# Substitutions in a minibinder against Tumebacillus EL26_14940

The target was the UPF0178 protein EL26_14940 from Tumebacillus, or possibly one domain of it. Its site comprised a helix with exposed hydrophobic side chains, neighbouring strands and an arginine-rich loop.

Target sequence: MTLQIWIDGDGCPRGAVQFTLEEGERRGLDVWLVTNVHHEQQAQNRLVVDGHAQAVDLAILNRLKAGDVVITQDIGLAAMVLGRRGYALHPNGTEYDSGSMPLLLEMRESAAKHRRGGGRTRGPKKRSNEDQEKFQSCLAGVLDKIGGYE

Starting binder, 64 residues: NLREERKRKFKEFMEKLNKIIEDYEKKEEKGEADEEIDEKFNEALDEVMDEAFEFYSKYKKLLQ

Backbone model:
């Protein structure tokens, strides 16, 4: 069974998207860029979904198979990916860990319950060159480990 | 040990979140909440979540 790579395109840094597309091509793996906006133009496997809440999450989860890799900043999506025996990576170069996930989810749920303004926040944190390098090493390392083999 | 440290930090992070929420709710009850205060509140919550994520990211490396 050949794994696929799914990119949660909402808020994913362009450097992470581009590297993931290139790395998938290099390894013969399908990479899907999933976004609710049309201006992302460079992925051959692109899924554009309606802009309603969680549309990207649902599109990925409905198509995800065990062993697939998901790139996402969303702790909630990451947890569901791990629950479906997928792998989840943050664009900052961190692999989500199933052991810590229940704690992070409880904290996120508490914060989200109380947020104001319909969940709107300031923009994403500034991403460093070190974040990109960590991401590249992390993705390559995970793919080497699981290989996309049988 | 790492398990006790994980539990201790979780409690610490939850206490930070609860304090931020409590402080905001006092302002809301007094009718003092506005767009600027709401934004600062959300930022404070985000800062705690960023800190927690950073901490638990290090745990993955230590356990592997």

The starting binder laid two helices against target L103, L104 and M107, with helix 2 also reaching target H90 and T94 in the strands and R115 and R116 in the loop. All structures and binding outcomes here were predicted computationally rather than measured. Each mutant was made from, and compared with, the best binder so far, called the baseline.

## F10H/N42E/D46Y

F10H/N42E/D46Y was predicted to destabilize the complex. Binder F10 had packed against target L103, E106 and M107, binder N42 had hydrogen-bonded to the target R116 backbone, and binder D46 had paired with target R115. The mutant could not be placed reliably, and no single substitution could be blamed.

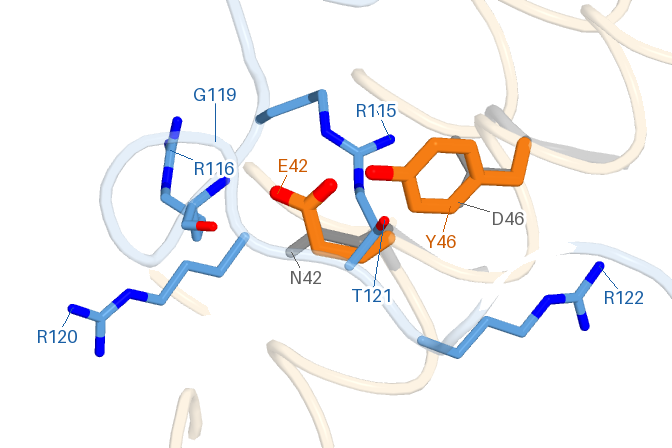
D46Y and N42E overlaid on the earlier pose near target R115, R116 and R122, with old side chains gray, new ones orange and target residues blue. Here and below, any dashes link polar atoms that lie close in one sampled model; only those that persist from model to model count as bonds in the text.

## E25S

E25S made the design less likely to bind, by the model. Binder E25, in helix 1, had only grazed target H114, and the mutant's position was uncertain, so contacts did not explain the result. Lost negative charge or serine's lower helix propensity may have mattered.

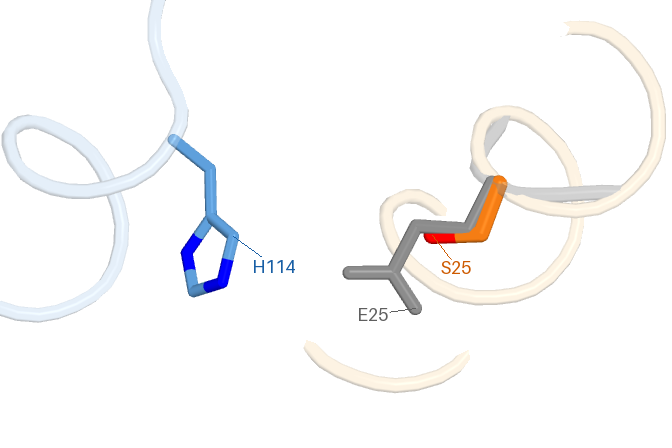
E25S overlaid on the earlier pose, beside target H114.

## N42K/L45A

N42K/L45A was predicted to be harmful. In helix 2, binder N42 had contacted target R115 and R116, while binder L45 had rested on target A111 and R115. No dependable pose emerged. Lysine may have repelled the arginines, or alanine may have left a gap.

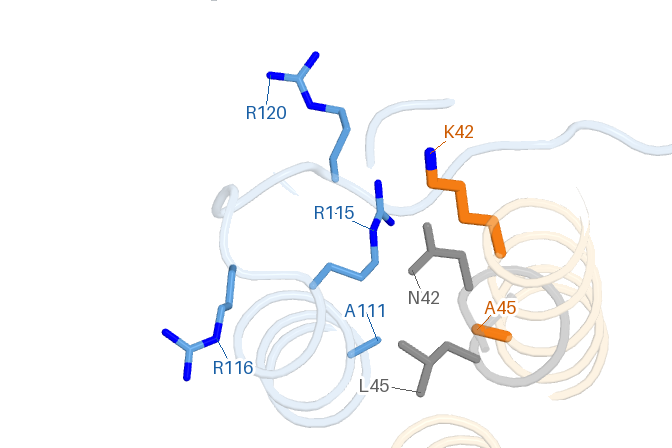
N42K and L45A with target A111, R115, R116 and R120.

## L17S/E25Q/D46E

The model rated L17S/E25Q/D46E less likely to bind. It removed binder L17's hydrophobic contact with target M107, neutralized a charge near target H114 and lengthened the acid paired with target R115. Without a trustworthy structure, the new contacts remained unknown.

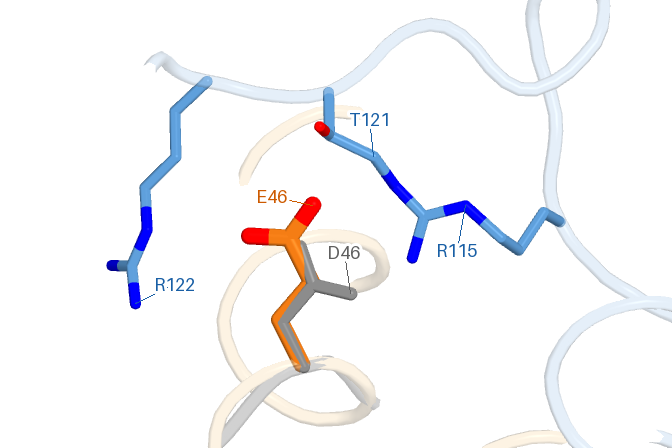
D46E overlaid on the earlier pose, near target R115, T121 and R122.

## F53H

F53H was predicted to destabilize the complex. Binder F53, in helix 2, had lain against target H90, T94 and Y96. The mutant had no well-defined binding position, but the more polar histidine ring plausibly suited this patch less than a hydrophobic side chain.

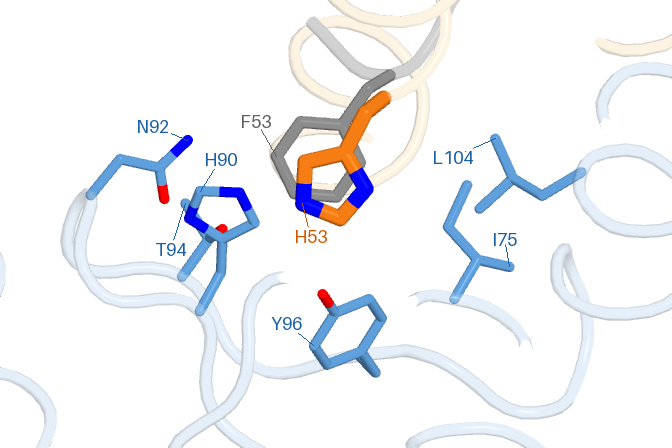
F53H among target I75, H90, T94 and Y96.

## K60H

K60H was predicted to be harmless, but brought no gain and was not kept. Near the end of helix 2, both side chains packed against target E95 and D97. Histidine traded a salt bridge with target E95 for a hydrogen bond to target D97, apparently an even exchange.

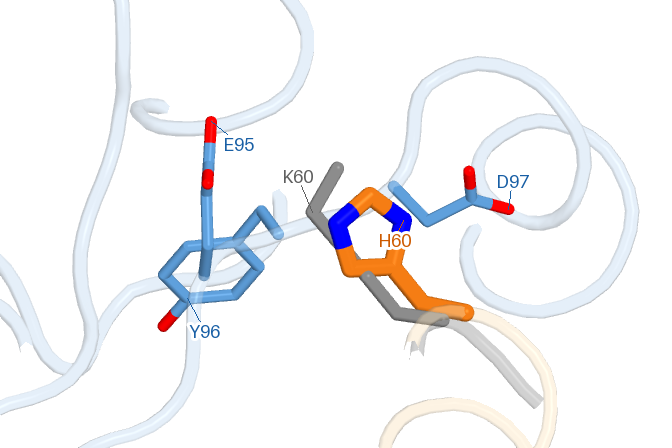
K60H beside target E95, Y96 and D97.

## F13Q/I21T

With F13Q/I21T, binding became less likely in the model. Binder F13 and I21, both in helix 1, had touched target M107 and H114, respectively. Polar replacements may have eroded that helix's hydrophobic face, although the mutant's placement was too uncertain to show it.

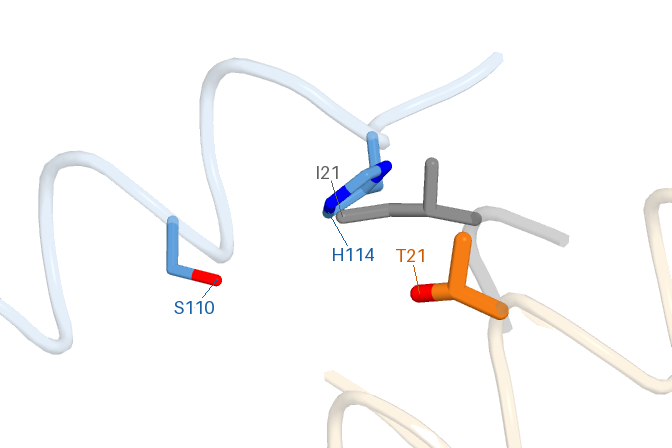
I21T near target S110 and H114.

## I21F/N42R/L45V

I21F/N42R/L45V was predicted to be harmful. It added bulk at the contact with target H114, put positive charge by target R115 and R116, and shortened the side chain on target A111. Any of these could have contributed, and no reliable complex was obtained.

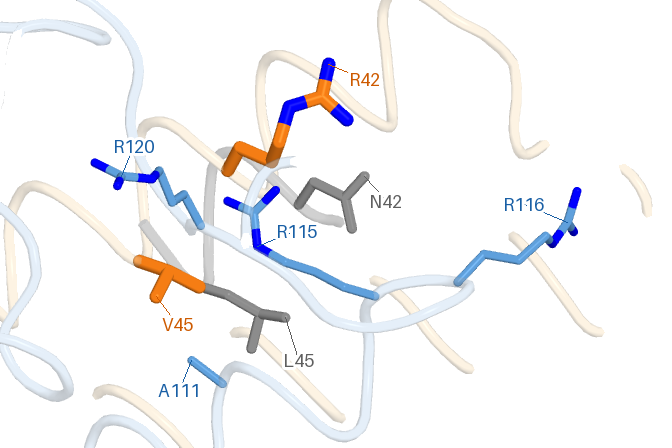
N42R and L45V with target A111, R115, R116 and R120.

## F53M

F53M was predicted to stabilize the complex and became the baseline. Methionine retained the packing against target H90 and Y96, and reached target I75 in place of T94. Taken with F53H, this suggested that the patch favored a hydrophobic side chain flexible enough to follow its shape.

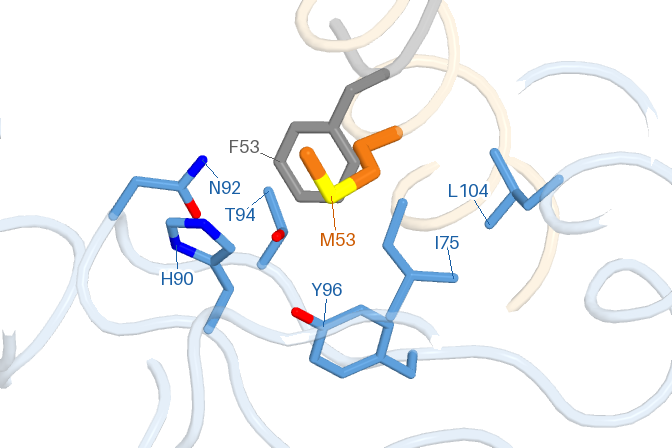
F53M among target I75, H90, T94 and Y96.

## N42M

N42M made binding far less likely, by the model. Binder N42 had packed against target R115 and R116 and hydrogen-bonded to the latter's backbone. The mutant could not be positioned with confidence. Methionine lacks asparagine's amide, so losing that bond was a plausible cause.

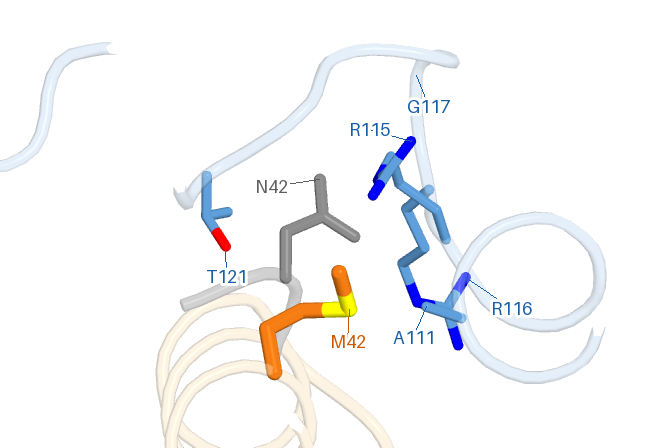
N42M near target A111, R115 and R116.

## F10W/L45R

F10W/L45R was predicted to destabilize the complex severely. Binder F10 had covered target L103, E106 and M107, and binder L45 had met target A111. Tryptophan may have been too large, or arginine unsuited to a nonpolar contact near the basic loop, but no credible pose was available to check.

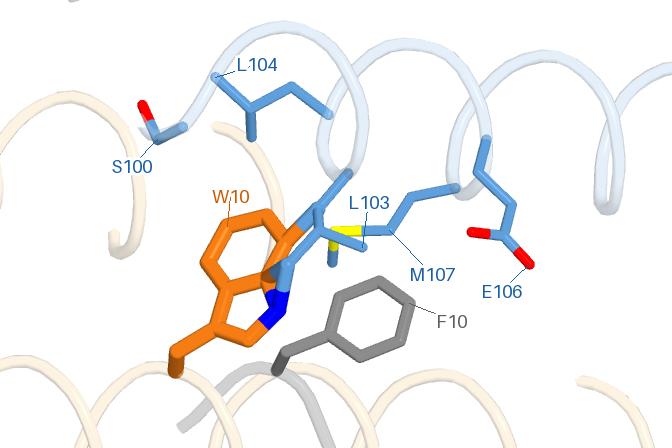
F10W with target L103, E106 and M107.

## E43L

E43L was predicted to be neutral and was not carried forward. In helix 2, binder E43 had formed a salt bridge with target R122, whereas leucine only brushed target K125. That bridge therefore seemed dispensable.

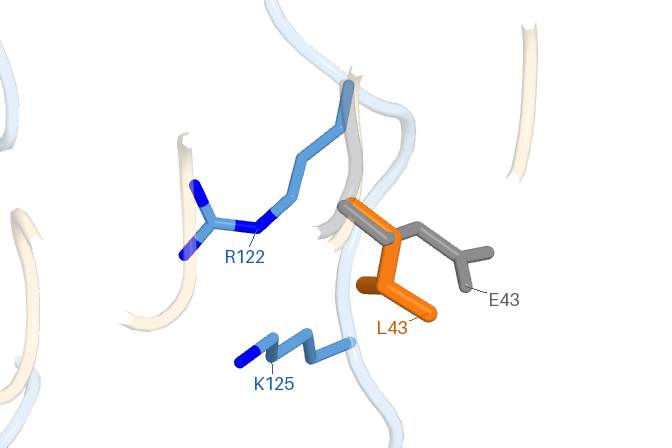
E43L beside target R122 and K125.

## L17Y/D38Y

L17Y/D38Y was predicted to be helpful, and both substitutions joined F53M in the baseline. Binder Y17 kept leucine's contact with target M107, hydrogen-bonded to its backbone and reached target A111. Where binder D38 had simply packed against target R116, tyrosine also bonded to that residue's backbone and touched target R115.

Helix 1 contacts shifted too: binder F13 and M14 gained target L103, binder R6 moved from it to target G99, and binder F10 lost target E106 and M107. Tyrosine's combination of a packing ring and a bonding hydroxyl may have helped, but neither substitution was tested alone.

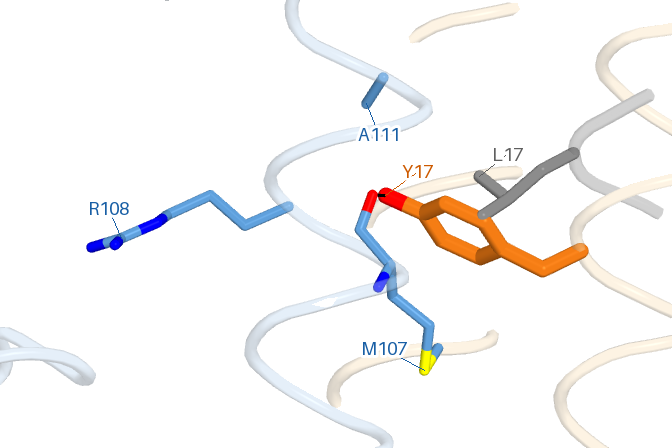
L17Y with target M107, R108 and A111.

## L45F/A52L

The model found L45F/A52L much less likely to bind. Binder L45 had sat against target A111, and binder A52 had lightly touched target L103 and L104. Larger side chains may have crowded helix 2 away from the target, though the resulting arrangement was unresolved.

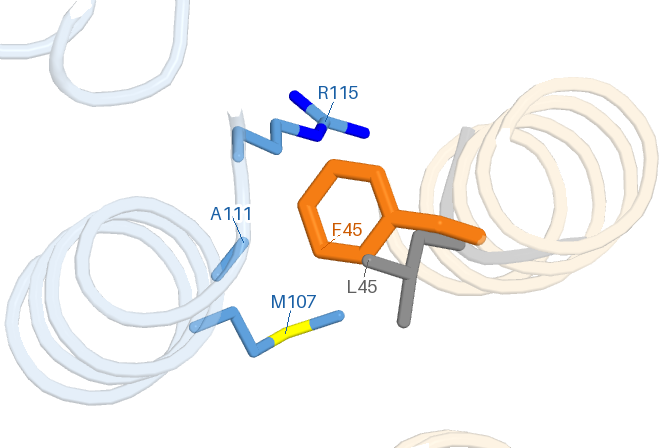
L45F overlaid on the earlier pose, near target M107, A111 and R115.

## M14R/E43D/D46E

M14R/E43D/D46E was predicted to stabilize the complex greatly, and all three substitutions entered the baseline. Binder M14 had packed against target L103, E106 and M107; arginine kept the first of these contacts and formed a salt bridge with target E106. Binder position 43, by then without a steady partner, now grazed target R122. D46E gave up the bridge to target R115 for a glancing contact with target K125.

Elsewhere, binder E25 gained a salt bridge with target K113, and binder F10 and I21 reached target S100 and A111, respectively. Binder R6 left target G99, and binder Y38 lost its contact with target R115 and its bond to the target R116 backbone. Better charge pairing along the target helix was a plausible explanation, although no substitution was isolated.

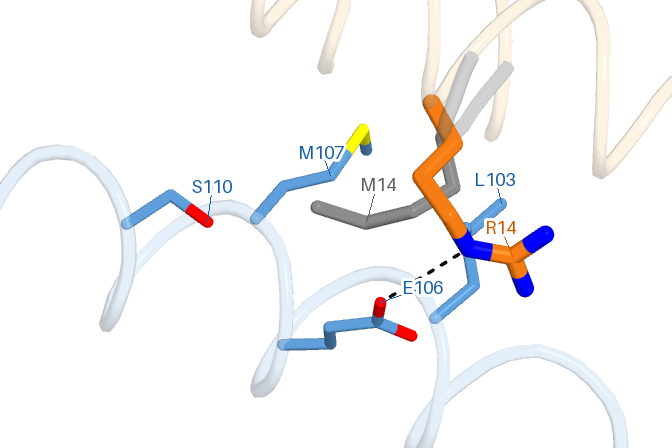
M14R with target L103, E106, M107 and S110.

## E35D/D50L

E35D/D50L was predicted to be very harmful. In helix 2, the shortened acid at position 35 kept its salt bridge with target R116. Binder D50's hydrogen bond to target N92 gave way to leucine packing against target H90. Binder M53 lost target H90, and binder R14 lost target L103. Leucine may have displaced its neighbour while removing a useful polar bond, but E35D could not be excluded.

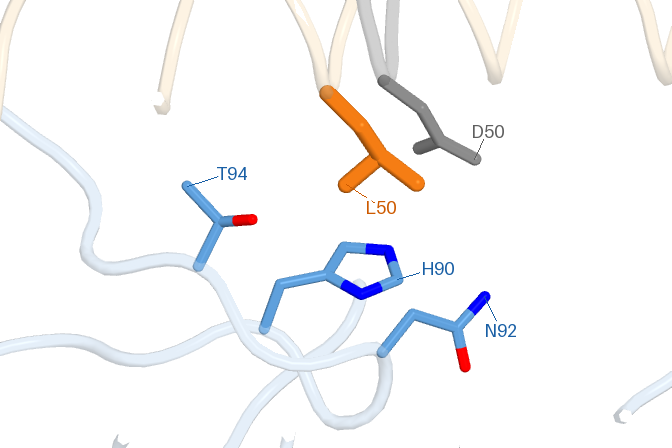
D50L near target H90, N92 and T94.

## Y17S/E28H/E54V

Y17S/E28H/E54V left the design less likely to bind, by the model. Binder S17 still touched target M107 but lacked tyrosine's backbone bond and its reach to target S110 and A111. E54V replaced a salt bridge to target K134 with slight contact at target T94, while binder position 28 only skimmed target H114 either way. New contacts elsewhere, including a bridge from binder R6 to target D97, apparently did not compensate.

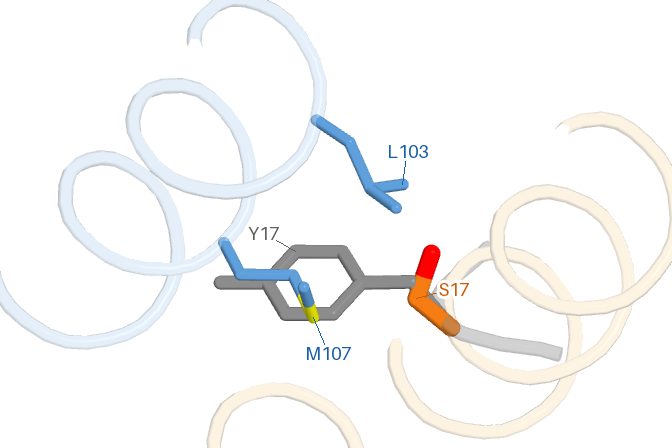
Y17S near target L103 and M107, with the old binder overlaid on the new pose.

## E22K/M49N

E22K/M49N was predicted to destabilize the complex strongly. Binder position 22 had no lasting target contact before or after. Binder M49 had nestled among target I75, L104, M107 and R108, of which asparagine retained only M107. Binder Y17 also lost its bond to the target M107 backbone and its contact with target A111. Loss of central hydrophobic packing seemed the likelier cause, though the charge reversal was not tested separately.

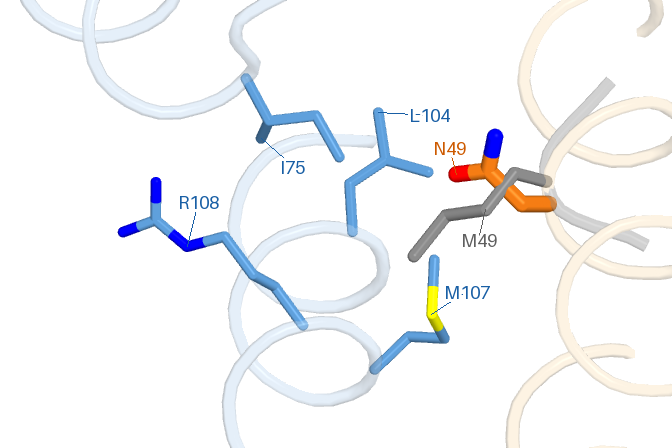
M49N among target I75, L104, M107 and R108.

## The resulting design

The best design was F53M/L17Y/D38Y/M14R/E43D/D46E. By the model it was far more likely to bind than the start, and its interface was predicted with confidence.

Final sequence: NLREERKRKFKEFREKYNKIIEDYEKKEEKGEADEEIYEKFNDALEEVMDEAMEFYSKYKKLLQ

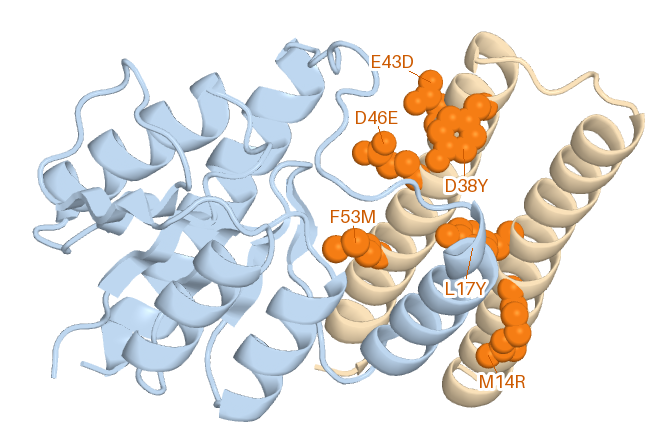
The whole final complex, with the target pale blue, the binder pale orange and side chains that differ from the start as orange spheres.

## What the target wanted from a binder

The predictions favored a flexible hydrophobic centre, with binder M49 and M53 together covering target I75, H90, Y96, L104 and M107. Aromatic side chains flanked it: binder F10 and F13 lay on target L103, while binder Y17 and Y38 combined packing with hydrogen bonds to the backbones of target M107 and H114, respectively.

Around this centre, the favored design matched charges: binder R14 with target E106, binder K60 with target D97, and binder E25, E35 and E54 with target K113, R116 and K134, respectively. Binder D50 hydrogen-bonded to target N92. Binder positions 43 and 60 each tolerated losing a salt bridge.

Single substitutions argued against serine at binder position 25, histidine at 53 and especially methionine at 42, where asparagine was never bettered. With less certainty, combined mutants argued against small polar residues at binder positions 17 and 49, leucine at 50, extra bulk at 52, and replacing binder F10 or L45.